Interviewer: The site on our target, a segment of the bacterial ATP-dependent DNA helicase RecQ, mixes greasy and charged side chains across helices and a loop. An antibody has to shield the nonpolar surface from water without leaving buried charges unpaired.

The target sequence is: MYSRLRERRRELAEQEAVPVYAVCTNEQLAEMAKRRVSTPGGLQEIEGFGEAKAAKYAAGLLEVLGASGASNEAGG

The starting antibody Fv is: VH: QVQLQQWGAGLLKPSETLSLTCGVYGESISSSSWSWVRQPPGKRLEWIGEINSNGDTYYHPSLKSRVTISLDMSKNQFSLNLTSVTAADTAVYFCARARLRRGESNAPWGQGTLVTVSS VL: DIQMTQSPSFVSASVGDRVTITCRASQGVDKYLAWYQQKPGKAPKLVIYAASKLQSGVPSRFSGSGSGTEFTLTISSLQPEDFATYYCQHSYESVSFGQGTKLEIK

A model of the two together, with the target as the first chain:
């Protein structure tokens, strides 16, 4: 969910004391949700979100992307 | 105490590239982030963008296709290039030290450079 | 984009008056809000950052408050040097400024 990703971006930005746009842009965040990114490698395929940002922020972003309802859980 | 001084050509024709430089004194440019802000005559301040010590840039979406902000570590300077200027780009341009890690705001600022794009 | 709206656009006040200027954001910006003072022909000067923190070298008669979408700048007792235009600025999802409040002597 995009709104949960915006909240997580805020939290990550606060931890580093940087503006939220320094974590990722709104366009990048929307693309993460649209593609339903699930891996650190998938995050790095987003234009402008490279290895350095993934090293800092991937775990926090993927926690929301994996927990959100962007994909259905299937029992098997 | 940090001081910023800026320079560059102040009169341009349409389609030219605006190029301004900001010299940083009293601090290494690697210790902070640095920004450009402009103010059209009689109008509000407009953020152009900023660059951090790693070279990461952040641009206002309306300008990102035309703007480049760069660091020159050897001269302790940073610069602004804005391509394909029009009369709408006429403004006073300011450089400033951006806040690094605390969500703080710009201080100090350069003295400003009036850039006029002839119609 | 987050729109920043200041009110009033214009204040006429006397030395010694208390003045309050407000800034409203169209979406929450937490405490990522600053206030600048600008005099004609000069660069802006940072007065308040992080919504309520006073910048070094700024007189204590200036104070800021608010969070989220509603913010105020207060000058408790105007001095002659305080007549200027004041801008709020958010730095949340991008950076943008309010339209300004011109504070004049009357």
């Amino acid at each position: 969910m995009y709104s949960r990703l915006r909240e997580r971006r805020r939290e990550l930005a606060e931890q580093e004391a940087v503006p939220v746009y320094a974590v990722c842009t709104n366009e990048q965040l929307a693309e993460m949700a649209k593609r339903r990114v699930s891996t650190p490698g998938g995050l790095q395929e987003i234009e402008g979100f490279g290895e350095a940002k993934a090293a800092k922020y991937a775990a926090g972003l993927l926690e929301v992307l994996g927990a959100s309802g962007a994909s259905n859980e299937a029992g098997g | 105490q940090v001081q910023l001084q800026q320079w560059g050509a102040g009169l341009l024709k349409p389609s030219e590239t605006l190029s301004l430089t900001c010299g940083v004194y009293g601090e290494s440019i690697s210790s902070s982030s640095w920004s450009w802000v402009r103010q059209p005559p009689g109008k509000r301040l407009e953020w152009i963008g900023e660059i951090n010590s790693n070279g990461d840039t952040y641009y206002h979406p309306s300008l990102k296709s035309r703007v480049t902000i760069s660091l020159d570590m050897s001269k302790n300077q940073f610069s602004l290039n804005l391509t394909s200027v029009t009369a709408a780009d006429t403004a006073v341009y300011f450089c400033a030290r951006a806040r690094l890690r605390r969500g703080e705001s710009n201080a100090p600022w350069g003295q400003g450079t009036l850039v006029t794009v002839s119609s | 984009d987050i729109q920043m709206t200041q009110s009033p656009s214009f204040v006429s006040a006397s030395v010694g008056d208390r003045v309050t200027i407000t800034c409203r954001a169209s979406q929450g910006v937490d405490k990522y809000l600053a206030w600048y003072q600008q005099k004609p022909g000069k660069a802006p000067k940072l007065v308040i950052y992080a919504a309520s923190k006073l910048q070094s070298g700024v007189p204590s008669r200036f104070s800021g408050s608010g969070s989220g979408t509603e913010f105020t700048l207060t000058i408790s007792s105007l001095q002659p040097e305080d007549f200027a235009t004041y801008y709020c600025q958010h730095s949340y999802e991008s950076v943008s400024f309010g339209q300004g409040t011109k504070l004049e002597i009357k």

How do we judge a change?

Designer: Each mutant is compared with the parent, the best design so far. Nothing is measured in a lab: the structures are predicted, and each effect is judged from the modelled interface. Antibody residues are marked heavy or light, and numbering runs sequentially along each chain.

Interviewer: The first mutant combines heavy E50D and Y58D with light Y32R and S91A. What happens?

Designer: Predicted affinity decreases. The set replaces two aromatic rings with charged groups, which are costly to bury. But neither parent nor mutant is placed reliably on the target, so I cannot blame a particular contact or change.

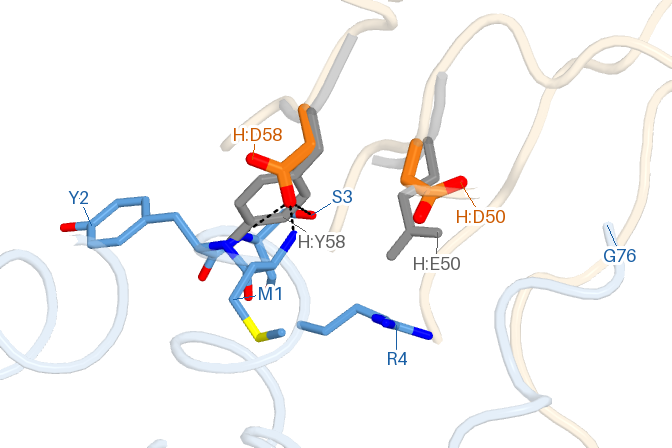
Heavy Y58D and E50D near target M1, Y2, S3, R4 and G76, with the parent laid onto the mutant's pose, old side chains in gray, new ones in orange and target residues in blue. In every panel, a dashed line is a polar contact in that particular model; the text follows the consensus of the predictions, so the two can differ.

Interviewer: What about heavy R102L, in CDR-H3?

Designer: Predicted affinity stays about the same. Leucine removes a positive charge and offers a nonpolar branch, but the binding geometry is uncertain with either residue. The parent stays.

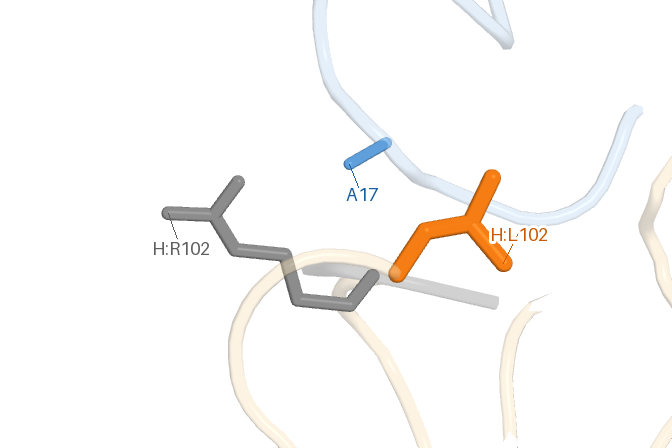
Heavy R102L beside target A17.

Interviewer: And heavy E50F and R101F with light Y92F and E93N?

Designer: That combination is expected to hurt. It strips charges and a hydroxyl from the binding loops and makes them more aromatic. No dependable docking emerges, and the four effects cannot be separated.

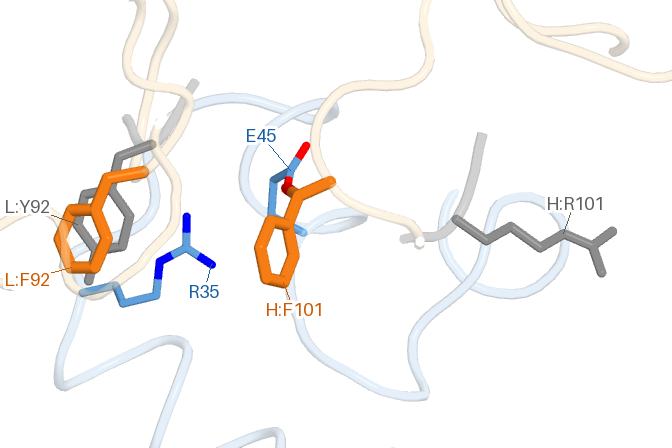
Heavy R101F and light Y92F near target R35 and E45, with the parent superimposed on the mutant's pose.

Interviewer: How does heavy R102Y fare?

Designer: It is expected to make little difference. Tyrosine brings a ring and a hydroxyl in place of the charge, yet the antibody's position remains unsettled, and the change is not kept.

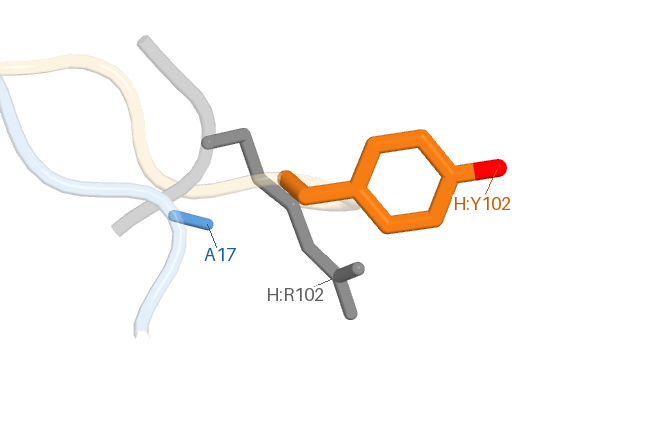
Heavy R102Y with target A17.

Interviewer: What does light D30N do in CDR-L1?

Designer: Predicted affinity is essentially unchanged. Asparagine is nearly the shape of aspartate without the negative charge. That suggests the charge matters little in this parent, though there are no trustworthy contacts to check.

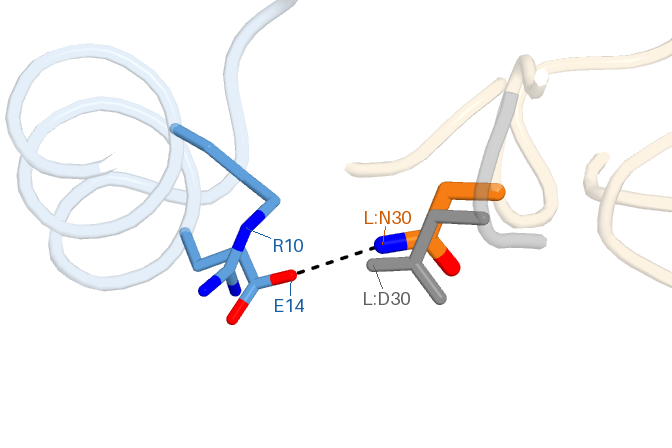
Light D30N with target R10 and E14.

Interviewer: And light E93Q, in CDR-L3?

Designer: Here predicted affinity decreases. This also turns an acid into an amide of similar size, so I infer that the negative charge is useful at this position. The placement is too uncertain to name a partner for it.

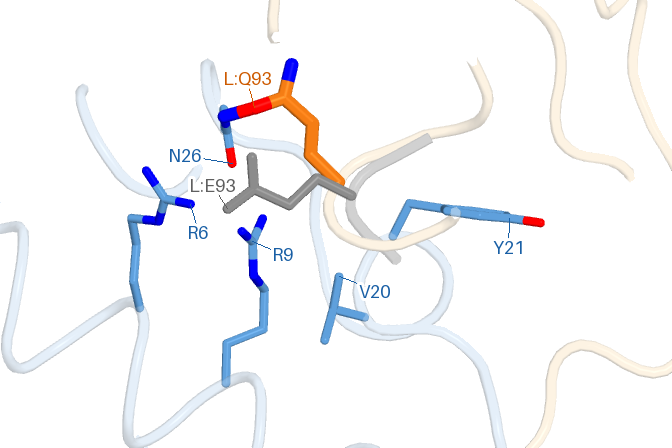
Light E93Q with target R6, R9, V20, Y21 and N26.

Interviewer: What happens with heavy R102F?

Designer: No real shift in predicted affinity, and still no settled placement. Arginine, leucine, tyrosine and phenylalanine all fare alike at this position in the starting antibody, which remains the parent.

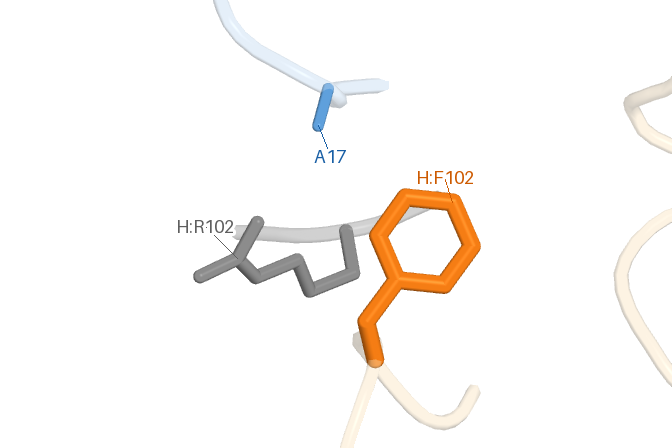
Heavy R102F beside target A17, with the parent laid onto the mutant's pose.

Interviewer: Suppose heavy R101G comes with light D30P, S94T and V95I.

Designer: Together they are expected to hurt. Glycine loosens a backbone, proline restricts one, and the other two changes add bulk to CDR-L3. Loop shape might suffer, but there is no reliable complex to show how.

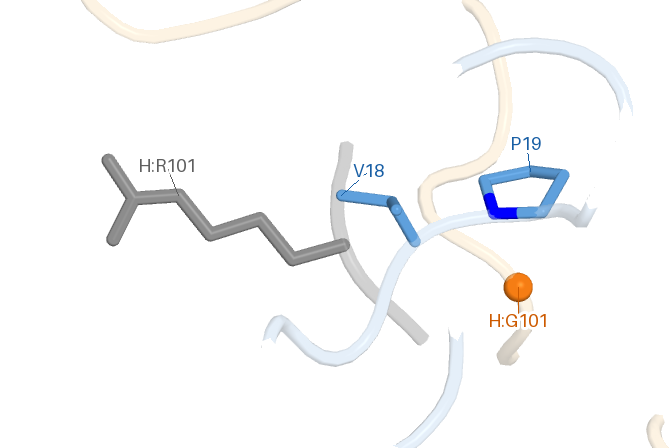
Heavy R101G near target V18 and P19, with the parent overlaid on the mutant's pose.

Interviewer: What follows from light Y92E?

Designer: A decrease in predicted affinity. Glutamate replaces a broad ring in CDR-L3 with a flexible acid that prefers water. The aromatic surface may be what is missed, although neither design docks convincingly enough to confirm it.

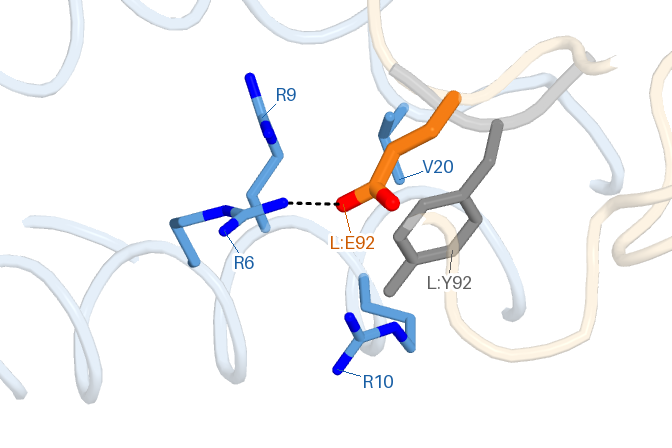
Light Y92E with target R6, R9, R10 and V20.

Interviewer: And next door, light S91V?

Designer: It is expected to hurt. Valine trades serine's small hydroxyl for a branched nonpolar group, which could crowd the loop. With the complex still poorly defined, that is only a guess.

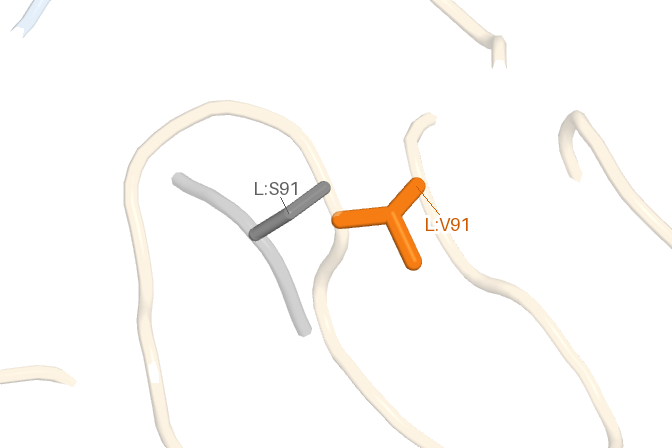
Light S91V, with the parent superimposed on the mutant's pose and no target residue close enough to draw.

Interviewer: How about light Y92W?

Designer: Predicted affinity increases sharply, and this mutant becomes the parent. The tyrosine version has no dependable placement, but now there are contacts to read. Light W92 rests against target R10, P19 and V20, while its backbone hydrogen bonds to the backbone of target V20 and Y21.

Those bonds do not need a tryptophan in themselves. My inference is that the larger ring system covers the nonpolar proline and valine better than tyrosine or glutamate can, holding the two backbones where they can pair.

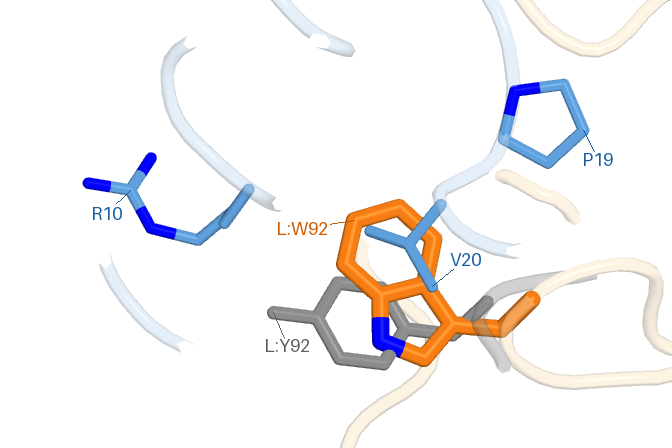
Light Y92W with target R10, P19 and V20.

Interviewer: On this parent, what does heavy R102Y do?

Designer: Now it is expected to hurt badly. Heavy R102 forms a salt bridge with target E14, lies against target A17 and shares a backbone hydrogen bond with it. Tyrosine gives up the bridge and the bond and only grazes A17. Light W92 also loses its packing against target P19.

The same change is neutral in the starting antibody. Here the arginine seems to support a defined arrangement, so there is more to lose.

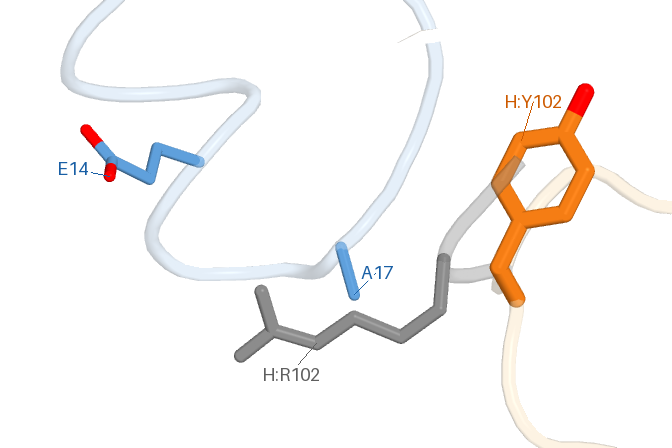
Heavy R102Y with target E14 and A17.

Interviewer: What about heavy Y58N, in CDR-H2?

Designer: That is expected to help, and it carries forward alongside light W92. Heavy Y58 presses against target Y21, A22 and K53, hydrogen bonding to K53 and the A22 backbone. Asparagine makes only glancing contact with target Y21, T25 and K53.

The contacts do not explain the gain. Perhaps a smaller side chain lets the rest of the interface settle more comfortably. A residue that touches a lot is not necessarily the best one for its position.

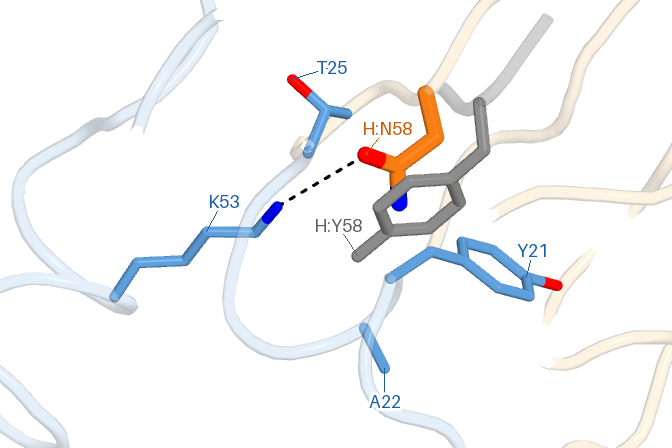
Heavy Y58N with target Y21, A22, T25 and K53.

Interviewer: And heavy R102S?

Designer: Predicted affinity decreases steeply. In this parent, heavy R102 holds target A17 through a backbone hydrogen bond, with no steady salt bridge. Serine loses that bond and scarcely reaches A17, and heavy L100 comes away from target P19 and Y21. Serine has the same backbone atoms, so I suspect that a large side chain helps position CDR-H3, although the tyrosine result shows that size alone is not enough.

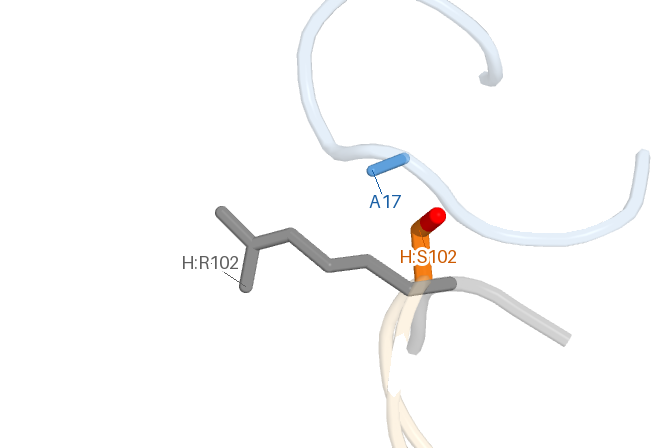
Heavy R102S beside target A17.

Interviewer: Take heavy N58Y, L100H and R101K together with light W92Y. What then?

Designer: The set is expected to hurt a great deal. It reverses both retained changes and alters CDR-H3. Heavy Y58 again lies against target Y21, A22 and K53. Light Y92 keeps the backbone bonds and the packing against target R10 and V20, but misses P19.

Heavy H100 gives up leucine's contacts with target P19 and Y21, and heavy K101 lacks arginine's hydrogen bond to the target E16 backbone. Elsewhere, heavy N54 leaves target A52, and light Y32 loses its bond to the target A17 backbone. This fits the earlier preference for light W92 and heavy N58, but the blame cannot be divided among the four changes.

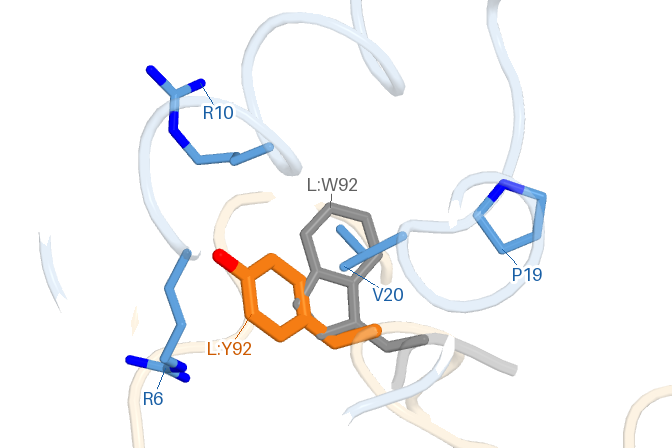
Light W92Y with target R6, R10, P19 and V20.

Interviewer: How do heavy G55R, R101K, R102Y and E104L fare together?

Designer: Predicted affinity increases, and all four pass into the parent. Heavy K101 trades arginine's bond to the target E16 backbone for packing against target A17. Heavy Y102 keeps the backbone bond to A17 and also leans on that residue. Heavy L104 brushes target P19 and Y21, where glutamate has no lasting contact, and heavy position 55 has no steady partner before or after.

The neighbours shift too. Heavy D56 gains contact with target A52 and a salt bridge to K53, and light S91 meets target P19. Meanwhile heavy N54 leaves A52, and heavy L100 leaves P19 and Y21. No single change earns the credit. Heavy R102Y alone is neutral or very unfavorable in earlier parents, so its fit probably depends on its surroundings.

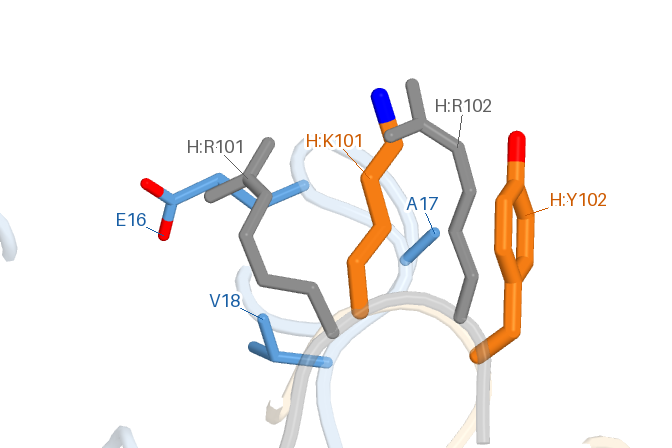
Heavy R101K and R102Y with target E16, A17 and V18.

Interviewer: From there, what does heavy K101Y do?

Designer: It brings a large decrease in predicted affinity. Both lysine and tyrosine sit against target A17, and light Y32 even gains a hydrogen bond to the target V18 backbone, so the contacts leave the drop unexplained. A flexible, positive side chain may suit the neighbourhood of the acidic target E14 and E16 better than a neutral ring does.

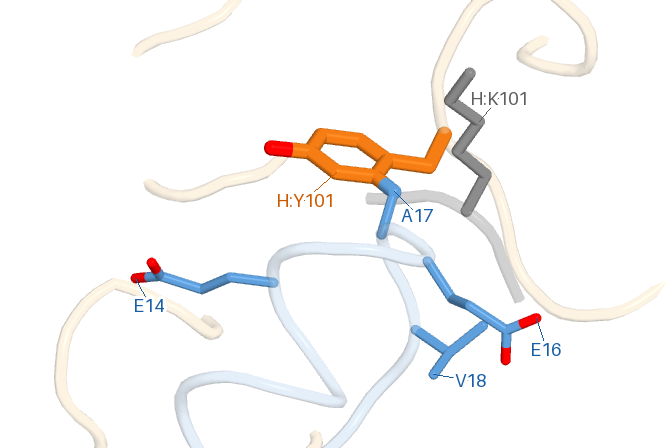
Heavy K101Y with target E14, E16, A17 and V18.

Interviewer: And heavy L104F?

Designer: It is expected to hurt, so leucine stays. Phenylalanine packs against target P19 and Y21, which leucine only skims, but the salt bridge between heavy D56 and target K53 disappears. The bigger ring may nudge the antibody, buying local contact at the cost of a charge pair elsewhere.

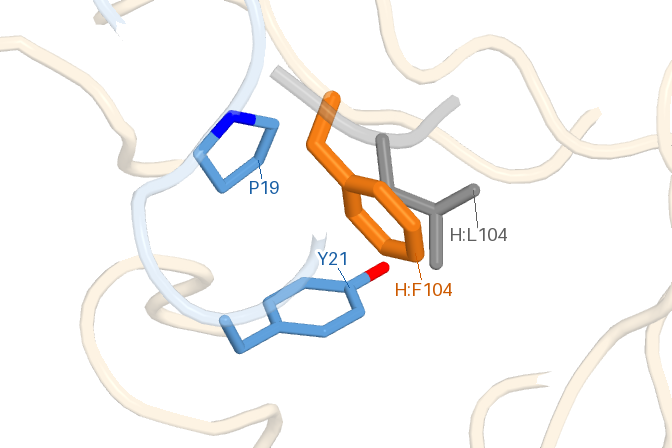
Heavy L104F with target P19 and Y21.

Interviewer: Which design comes out best overall?

Designer: The one carrying light Y92W with heavy G55R, Y58N, R101K, R102Y and E104L. Its predicted affinity is far above that of the starting antibody, though the modelled interface is only moderately confident and real binding is unknown.

Its sequence is: VH: QVQLQQWGAGLLKPSETLSLTCGVYGESISSSSWSWVRQPPGKRLEWIGEINSNRDTNYHPSLKSRVTISLDMSKNQFSLNLTSVTAADTAVYFCARARLKYGLSNAPWGQGTLVTVSS VL: DIQMTQSPSFVSASVGDRVTITCRASQGVDKYLAWYQQKPGKAPKLVIYAASKLQSGVPSRFSGSGSGTEFTLTISSLQPEDFATYYCQHSWESVSFGQGTKLEIK

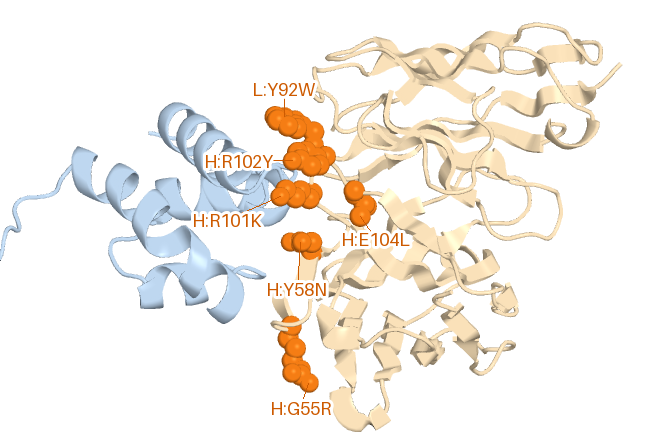
The whole final complex, with the target in pale blue, the antibody in pale orange and the side chains that differ from the start as orange spheres.

Interviewer: So what does this target want from a binder?

Designer: The predictions favor a grip on the target stretch from A17 to Y21, combining nonpolar packing with backbone hydrogen bonds. The clearest preference is tryptophan at light 92, which in the final model lies against target V20 and pairs with the backbone of V20 and Y21. Light Y32 covers target V18 and P19, with the small light S91 also against P19. Target Y21 is surrounded by light V95 and heavy W47, E50 and N58, with a hydrogen bond to heavy E50. Heavy K101 and Y102 meet target A17.

Around that patch, the models favor complementary charges. Light E93 bridges to target R6 and R9, which may explain why glutamine fares worse there. Heavy D56 pairs with target K53, and heavy K64, in the framework, with target E27. At heavy 58, asparagine is preferred to tyrosine and ends up hydrogen bonded to target K53.

The predictions argue against an acid at light 92, neutralizing light E93, valine at light 91, tyrosine at heavy 101 and phenylalanine at heavy 104. At heavy 102, they favor a side chain that preserves the backbone bond to target A17, arginine or tyrosine depending on the neighbours. Added packing is no sure gain if it disturbs a hydrogen bond or salt bridge elsewhere.